The target is a DUF2283 domain-containing protein.

Target sequence: MNMRNLSRSTVLETVTRPYSVIDGKYGRRIAQKVYGDHLVRVAFEEHEDHLLIVTAYPSKPKAVSGGVQMMIKYFKDIDILNIELHEGEFGYSEEIAEGVIFDISQEGEILSIEVLDVAKKFRKPAVERVFEKYVARAPQTMV

Starting antibody Fv, with heavy (H:) and light (L:) chains each numbered sequentially: VH: QVQLVESGAEVKKPGSSVKVSCKASGGIYNRDIFSWVRQAPGRGLEWMGRFIIAYSKTNYAQNFPGRVTITADKSTSTVYMELRSLTSDDTAVYYCARREWDSERPVWGQGTMVTVSS VL: AIRMTQSPSTLSASVGDRVTITCRASQTISNDLAWYQQKPGKAPKLLIYDATSLESGVPSRFSGSGSGTEFTLTISSLQPDDFATYYCQQTYDSDTHTFGQGTRLEIK

A model of the two together, with the target as the first chain:
């Protein structure tokens, strides 16, 4: 494996439980997951009976390329965008601007952001294209 | 486990108002959405509106112009639907329903029969 | 508001039949459609969400298909418990969640 100071368990965890997967070159896909203040990217090829890991490397999470350190959900039937940033003990919520709510931990960290009336602020087809490209849909209940 | 218990049946005169309650036995939480749906005898389901608990945000169906108010009282875990200026066309069973933001499955109240007669 | 039109209004069928109920939207609603079953005197029960996704605990003989403006609910082999009224509902319009007028499925 072409690893840049990454453990095998980190590479395997990224490929099996990524925050996002994007298309790469030559029929490859790139699994992405955040570890601390770094993004881990794993390029892989899908074969009938296995995944071939092509390369893995850390990257900076500063790029806004699909929210790889956060889970972004759009609840389309109520038109609410939910951006989950961090897990922690809930402290309080504060509306910092009209229709923009921060959920703050007991330690003062931003846990999540809700934006109300998203499609009313933006055209709904454009919002749906962005979310289909960069954001996980609201998940199914896990067993 | 949430159960929704609605208030009892009511008989009302035309021109009056009705306020139906919907109590959530497990409490009311910020990610709860409460909806009201009615059904006239032998007729189909009619969506009336909803209340998003976290923001006290309401949306009402256009076919009840200015006649519906949905409110919530977190301290009593109760949601209310008030329908004003009643006519005989408002005779129906009124259901409350509750779901969370990331669930498609609603929990329903037992329904409240409201009869409007002179 | 987005109008939802179901057909047929009433359907007579026998146990073991394959039945199909359709729902049409007055504009595209993507896949934002749910199907409900209702028996007399009872609240509706969710069967299908997002047009094709089967709700937990619903028998696999139920299936949904379609997108855009035309949707179908199919029961592959009708059982006695399936005689009920069926409703579609759109949730594409976040302000107003319109129901279809219903399809009553009766024993033949």
């Amino acid at each position: 494996m072409n690893m840049r100071n990454l453990s095998r368990s980190t590479v395997l965890e990224t490929v099996t439980r990524p925050y996002s997967v994007i298309d790469g070159k030559y029929g490859r896909r790139i699994a992405q997951k955040v570890y601390g203040d770094h993004l881990v990217r794993v390029a892989f090829e899908e074969h009938e009976d296995h995944l071939l890991i092509v390369t893995a490397y850390p990257s900076k999470p500063k790029a806004v390329s699909g929210g790889v350190q956060m889970m972004i959900k759009y609840f389309k039937d109520i038109d609410i965008l939910n951006i989950e940033l961090h897990e922690g003990e809930f402290g309080y919520s504060e509306e910092i601007a009209e229709g923009v709510i921060f959920d703050i931990s007991q330690e003062g960290e931003i846990l999540s952001i809700e934006v109300l009336d998203v499609a009313k602020k933006f055209r709904k087809p454009a919002v749906e294209r962005v979310f289909e490209k960069y954001v996980a849909r609201a998940p199914q209940t896990m067993v | 486990q949430v159960q929704l218990v609605e208030s009892g049946a009511e008989v009302k005169k035309p021109g009056s108002s009705v306020k139906v309650s919907c109590k959530a036995s497990g409490g009311i939480y910020n990610r709860d959405i409460f909806s009201w749906v009615r059904q006239a005898p032998g007729r189909g389901l009619e969506w009336m509106g909803r209340f998003i608990i976290a923001y006290s945000k309401t949306n009402y169906a256009q076919n009840f112009p200015g006649r519906v108010t949905i409110t919530a009282d977190k301290s009593t875990s109760t949601v209310y639907m008030e329908l004003r200026s009643l006519t005989s066309d408002d005779t129906a069973v009124y259901y409350c329903a509750r779901r969370e933001w990331d669930s498609e499955r609603p929990v329903w109240g037992q329904g409240t029969m409201v009869t409007v007669s002179s | 508001a987005i109008r939802m039109t179901q057909s047929p209004s009433t359907l007579s069928a026998s146990v073991g039949d394959r039945v199909t109920i359709t729902c049409r939207a007055s504009q595209t609603i993507s896949n934002d459609l749910a199907w409900y079953q209702q028996k007399p005197g009872k609240a509706p029960k969710l069967l299908i969400y997002d047009a094709t996704s089967l709700e937990s605990g619903v028998p696999s003989r139920f299936s949904g298909s379609g997108s855009g403006t035309e949707f179908t609910l199919t029961i592959s082999s009708l059982q006695p418990d399936d005689f009920a009224t069926y409703y579609c509902q759109q949730t594409y319009d976040s302000d107003t969640h319109t129901f279809g007028q219903g399809t009553r499925l009766e024993i033949k």

All structures and binding outcomes here were computed, and none was measured in an assay.

The first step paired H:p.Arg50Pro with L:p.Ser94Gly, and the predicted consequence for complex formation was a loss. In CDR-H2, H:Arg50 had hydrogen-bonded to the backbone of target Asp77 and lain against Ile78 (unprefixed residues are the target's). L:Ser94, in CDR-L3, had also touched Ile78. The variant could not be placed reliably, so its contacts were unknown. Proline cannot donate that hydrogen bond and glycine has no side chain, so either may have loosened the hold on this loop.

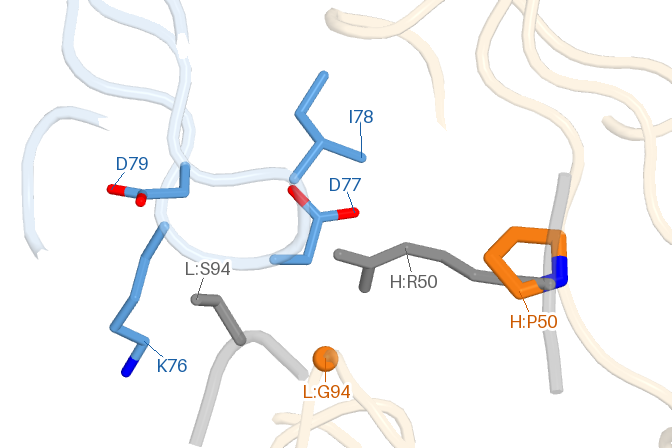
H:p.Arg50Pro and L:p.Ser94Gly near target Lys76 to Asp79, with old side chains in gray, new ones in orange and target residues in blue. Dashes in these pictures mark polar contacts in a single prediction; only those that persist from model to model count as bonds in the text.

The H:p.Tyr55Val and L:p.Tyr92Arg replacements seemed to do nothing for predicted binding, so the starting design remained the parent. In CDR-H2, valine kept tyrosine's contacts with Ile101, Glu114 and Leu116, while H:Ile52 took over Ile80. L:Arg92 gave up a backbone hydrogen bond and packing with Lys124 and formed a salt bridge to Glu128, but sat near the like charges of Lys76 and Lys124. Gains and costs may have cancelled.

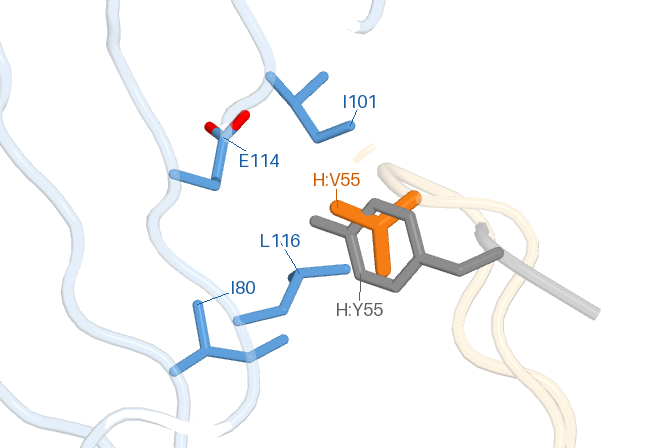
H:p.Tyr55Val with target Ile80, Ile101, Glu114 and Leu116.

Step 3 set H:p.Ala54Lys and H:p.Glu104Met against the parent, and the predicted advantage went to the variant. Neither original residue had a steady contact. H:Lys54 reached from CDR-H2 to form salt bridges with Asp103 and Glu114, a pair of strand carboxylates well suited to a positive charge. H:Met104, in CDR-H3, laid its nonpolar chain against Pro139. H:Arg31 also switched its salt bridge from Glu84 to Glu114. Both replacements were carried forward, though their shares of the gain could not be separated.

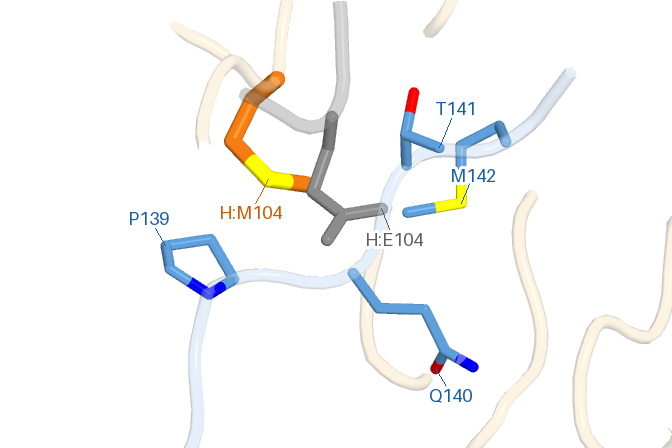
H:p.Glu104Met with target Pro139 to Met142, the old binder overlaid on the new pose.

Following H:p.Arg31Ser and H:p.Arg99His, the antibody was predicted to bind more weakly. CDR-H1 lost its salt bridge from H:Arg31 to Glu114, and CDR-H3 lost the one from H:Arg99 to Asp77. Serine made no steady contact, while histidine hydrogen-bonded to the backbone of Thr141 and Val143 and touched Met142. These new contacts with the target's C-terminal tail apparently did not make up for removing two positive charges from an acidic surface.

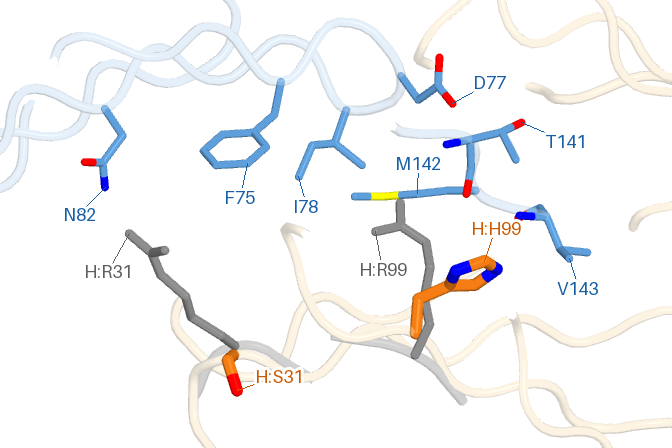
H:p.Arg31Ser and H:p.Arg99His with target residues including Asp77, Asn82 and Thr141 to Val143.

With H:p.Glu100Thr and H:p.Arg105Asp in place, modelled binding stayed level. Neither CDR-H3 position had held the target steadily. H:Thr100 now touched and hydrogen-bonded to Asp23, whereas H:Asp105 found no partner, and H:Arg31 returned to Glu84. An added hydrogen bond need not bring a benefit, since polar groups must give up water to form it.

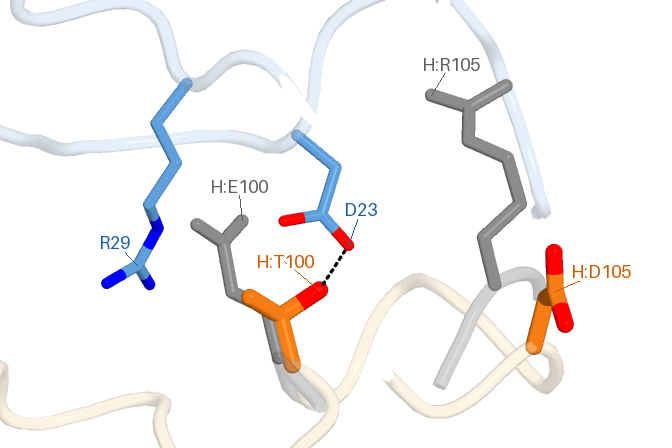
H:p.Glu100Thr and H:p.Arg105Asp with target Asp23 and Arg29, the old binder overlaid on the new pose.

Introduced together, H:p.Asp102Tyr and L:p.Ala34Leu were a neutral change for computed binding. H:Tyr102 kept the CDR-H3 contact with Phe75 and added a hydrogen bond to Glu84. Position L:34, in CDR-L1, had no steady contact with either side chain. The pose shifted, however, separating H:Trp101 from Glu114 and H:Met104 from Pro139, which may have offset anything the aromatic ring offered.

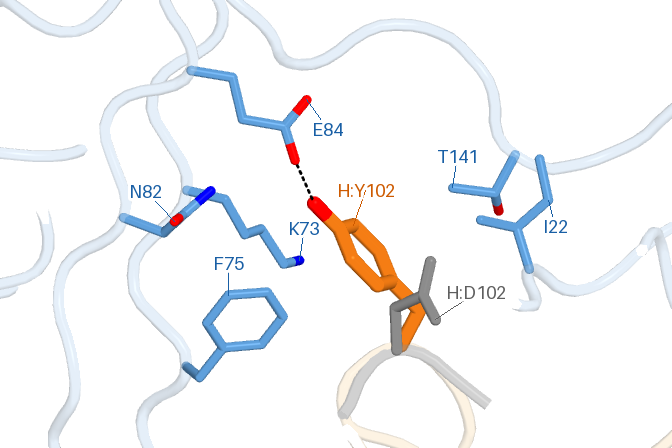
H:p.Asp102Tyr with target residues including Lys73, Phe75 and Glu84, the old binder overlaid on the new pose.

Step 7 combined H:p.Lys54Ala with L:p.Thr91Ser, and the predicted effect on complex formation was a loss. Returning to alanine removed the salt bridges to Asp103 and Glu114, and H:Arg31 lost Glu114 too. In CDR-L3, L:Ser91 settled against Met142, which threonine had only grazed. The missing lysine charge was the likelier cause, although the serine could not be excluded.

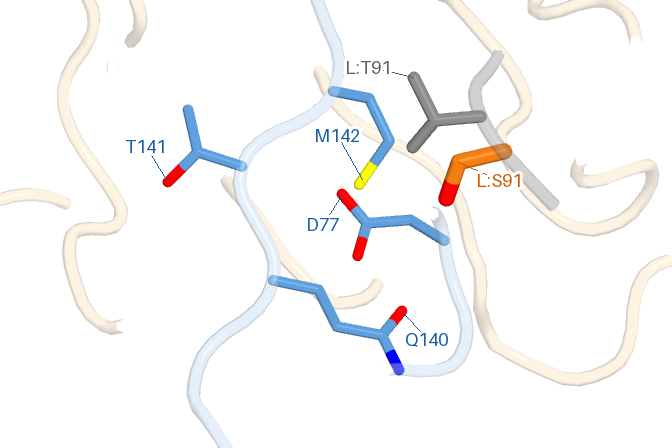
L:p.Thr91Ser with target Asp77, Gln140, Thr141 and Met142.

The H:p.Lys54Asn and H:p.Met104Ile replacements appeared to hurt predicted binding. Asparagine, shorter than lysine and uncharged, hydrogen-bonded to Ser93 in place of the two salt bridges. The branched isoleucine only brushed Pro139 and the tail, and L:Tyr92 let go of Lys124. Polarity alone was probably not enough at H:54, though the poorer fit at H:104 may have contributed.

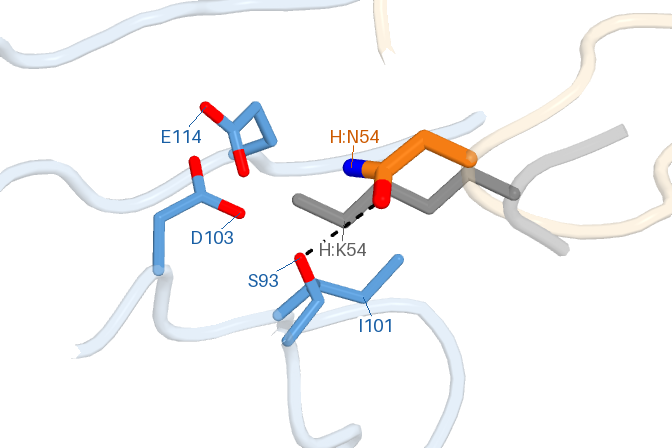
H:p.Lys54Asn with target Ser93, Ile101, Asp103 and Glu114.

When H:p.Lys54Ala and L:p.Glu55Ala were compared with the parent, the predicted advantage lay with the parent. Position L:55, in CDR-L2, had no steady contact before or after, while H:Ala54 again left Asp103 and Glu114 without their lysine partner. Removing that lysine had now accompanied a loss alongside three different replacements, which strongly suggested that it mattered.

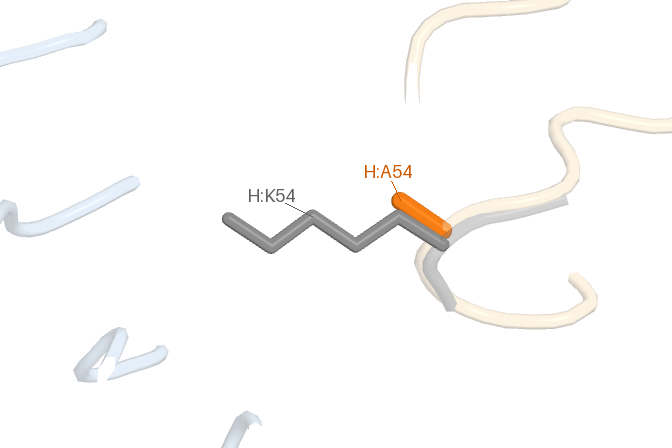
H:p.Lys54Ala, with the old binder overlaid on the new pose and no target residue near enough to draw.

After H:p.Met104Trp and L:p.Tyr92Trp, the antibody was expected to bind about as strongly as before. H:Trp104 lay against Asp77 instead of Pro139, so methionine's particular contact seemed dispensable. L:Trp92 preserved both the packing and the backbone hydrogen bond with Lys124, as one might expect when one aromatic ring replaces another and the bond belongs to the main chain.

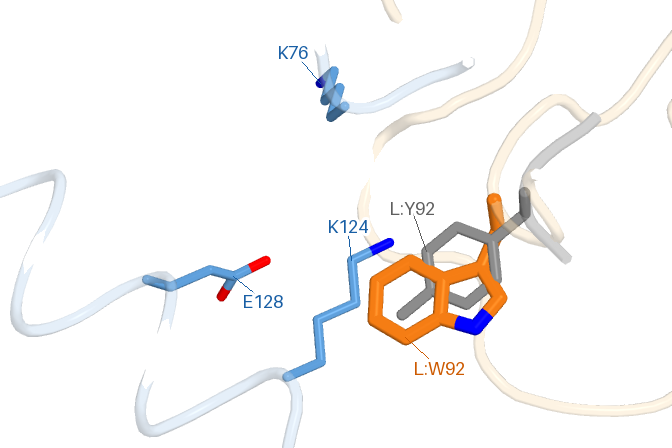
L:p.Tyr92Trp with target Lys76, Lys124 and Glu128.

With H:p.Ser35Asp and L:p.Asp32Leu in place, predicted binding held level. In CDR-H1, aspartate lost serine's hydrogen bond to the Val143 backbone. In CDR-L1, leucine still leaned on Lys76 but could not form aspartate's salt bridge. The pose shifted, and H:Met104 left Pro139. The contacts did not explain why these losses cost so little.

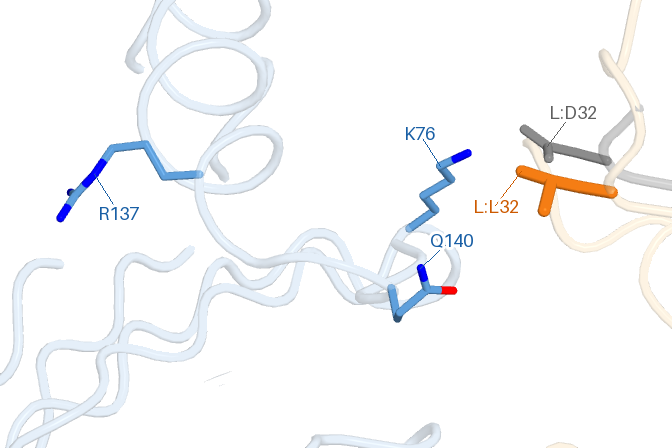
L:p.Asp32Leu with target Lys76, Arg137 and Gln140.

Introduced into the parent, H:p.Tyr55Gly and L:p.Asp95Tyr were an improvement for predicted binding. H:Tyr55 had covered Ile80, Ile101 and Leu116 and hydrogen-bonded to Glu114, whereas glycine scarcely reached Ile101 and Leu116. Its neighbor H:Lys54 gained packing on Ile101 and a hydrogen bond to Ser93, perhaps using the vacated space.

In CDR-L3, L:Tyr95 traded a salt bridge with Lys120 for packing against Lys120 and Asp79, plus hydrogen bonds to Asp79 and Asp117. A neutral ring with a hydroxyl plausibly suited this mixed-charge patch better than another carboxylate. Neither replacement was tested alone, and both passed into the new parent.

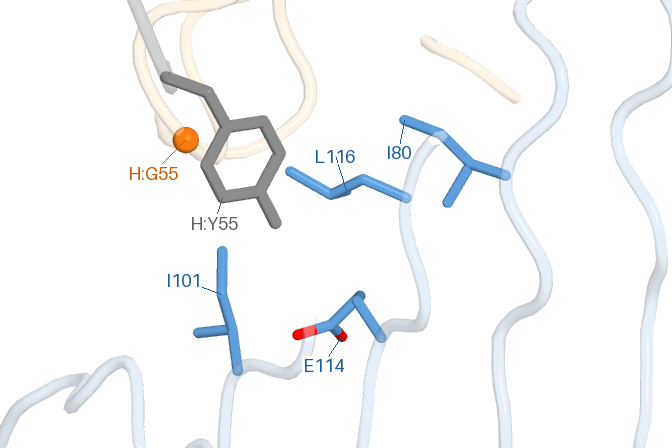
H:p.Tyr55Gly with target Ile80, Ile101, Glu114 and Leu116.

Step 13 brought H:p.Tyr29Glu and H:p.Arg105Ser, with no appreciable difference predicted for complex formation. Position H:29, in CDR-H1, had no steady contact in either form, and H:Ser105 merely grazed Thr141 where arginine had held nothing. Both positions seemed peripheral enough to tolerate a change of charge.

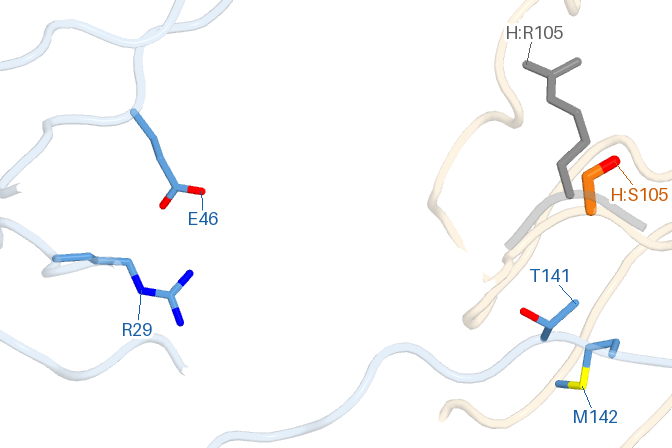
H:p.Arg105Ser with target Arg29, Glu46, Thr141 and Met142.

The H:p.Lys57Glu and H:p.Ser103Asp replacements seemed to leave modelled binding unchanged. In CDR-H2, H:Lys57 had rested on Leu116 and formed a salt bridge with Asp117, and glutamate put a like charge there instead. H:Asp103 lost serine's faint touch on Thr141, and the pose shifted, shedding several tail contacts. These changes looked unfavorable and did not account for the tie.

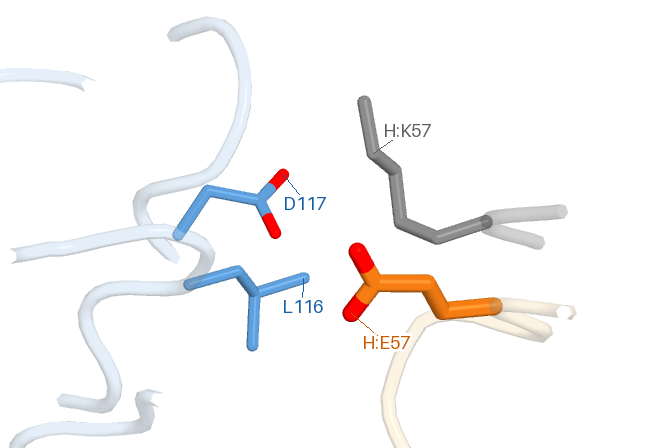
H:p.Lys57Glu with target Leu116 and Asp117.

In step 15, H:p.Gly55Gln and L:p.Asp50Glu faced the parent, and the predicted advantage was the parent's. H:Gln55 hydrogen-bonded to Glu114 and touched Leu116. In CDR-L2, the longer L:Glu50 turned a glancing contact with Gln140 into packing and a hydrogen bond to its backbone. Yet H:Lys54 lost Ser93 and Ile101, and H:Lys57 lost Leu116. Refilling position H:55 may have crowded out its neighbors, although the light-chain replacement could have shared the blame.

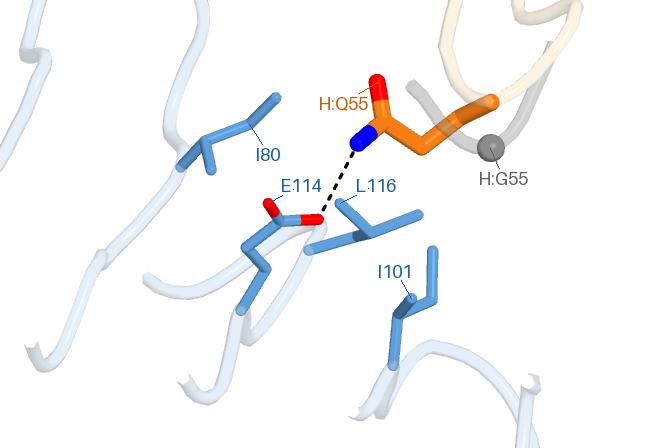
H:p.Gly55Gln with target Ile80, Ile101, Glu114 and Leu116.

Following H:p.Glu100Ile and L:p.Ser94Met, the antibody was predicted to bind far more weakly. Position H:100 made no steady contact either way. L:Ser94 had hydrogen-bonded to the Lys76 backbone and touched Asp79, while the bulkier methionine lay against both without that bond. The pose shifted, and L:Tyr95 lost its packing on Asp79 and its hydrogen bond to Asp117. Disruption of this CDR-L3 contact was a plausible cause, though an indirect effect of the isoleucine remained possible.

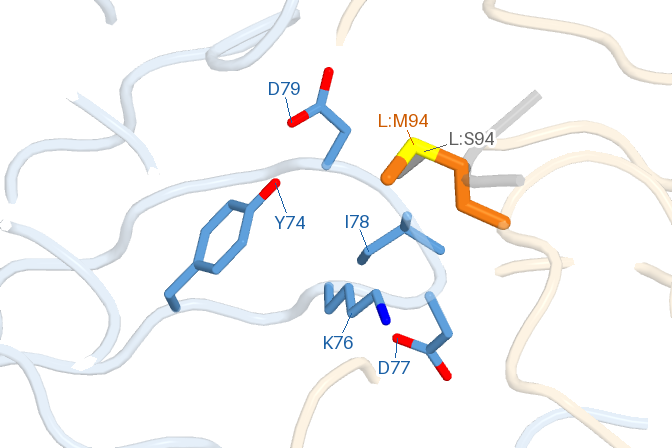
L:p.Ser94Met with target Tyr74 and Lys76 to Asp79.

The best design overall was the one from step 12, carrying H:p.Ala54Lys, H:p.Tyr55Gly, H:p.Glu104Met and L:p.Asp95Tyr. It was predicted to bind far better than the starting antibody, with moderate confidence in its modelled interface.

Final sequence: VH: QVQLVESGAEVKKPGSSVKVSCKASGGIYNRDIFSWVRQAPGRGLEWMGRFIIKGSKTNYAQNFPGRVTITADKSTSTVYMELRSLTSDDTAVYYCARREWDSMRPVWGQGTMVTVSS VL: AIRMTQSPSTLSASVGDRVTITCRASQTISNDLAWYQQKPGKAPKLLIYDATSLESGVPSRFSGSGSGTEFTLTISSLQPDDFATYYCQQTYDSYTHTFGQGTRLEIK

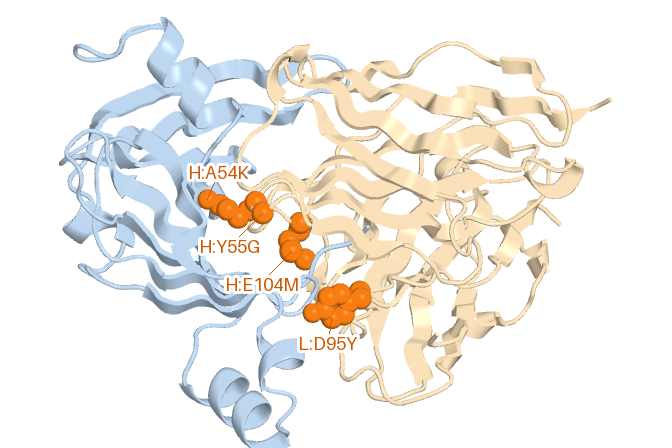
The whole final complex, with the target in pale blue, the binder in pale orange and side chains that differ from the start as orange spheres.

For this target, the predictions favored long, positive side chains facing the acidic residues. The best support was for H:Lys54 between Asp103 and Glu114, with joint evidence for H:Arg31 at Glu84 or Glu114 and H:Arg99 at Asp77. They also favored keeping the grip on the loop from Lys76 to Ile78, where H:Arg50 and the small, polar L:Ser94 bonded to the backbone. Glycine at H:55 together with tyrosine at L:95 was preferred, apparently making room for H:Lys54 while engaging Asp79, Asp117 and Lys120.

In the final model, H:Trp101 covered Phe75, Ile78 and Ile80, and H:Ile33 and H:Ile52 added nonpolar contact with Ile78, although none of the three was varied. Both chains held the tail, with H:Met104 against Pro139 and Thr141. Positions H:29, H:57, H:102, H:105, L:32 and L:92 tolerated the substitutions tried. The predictions argued against removing the charge at H:54 and, less certainly, against losing the arginines at H:31, H:50 and H:99, refilling H:55, or putting a bulky nonpolar side chain at L:94.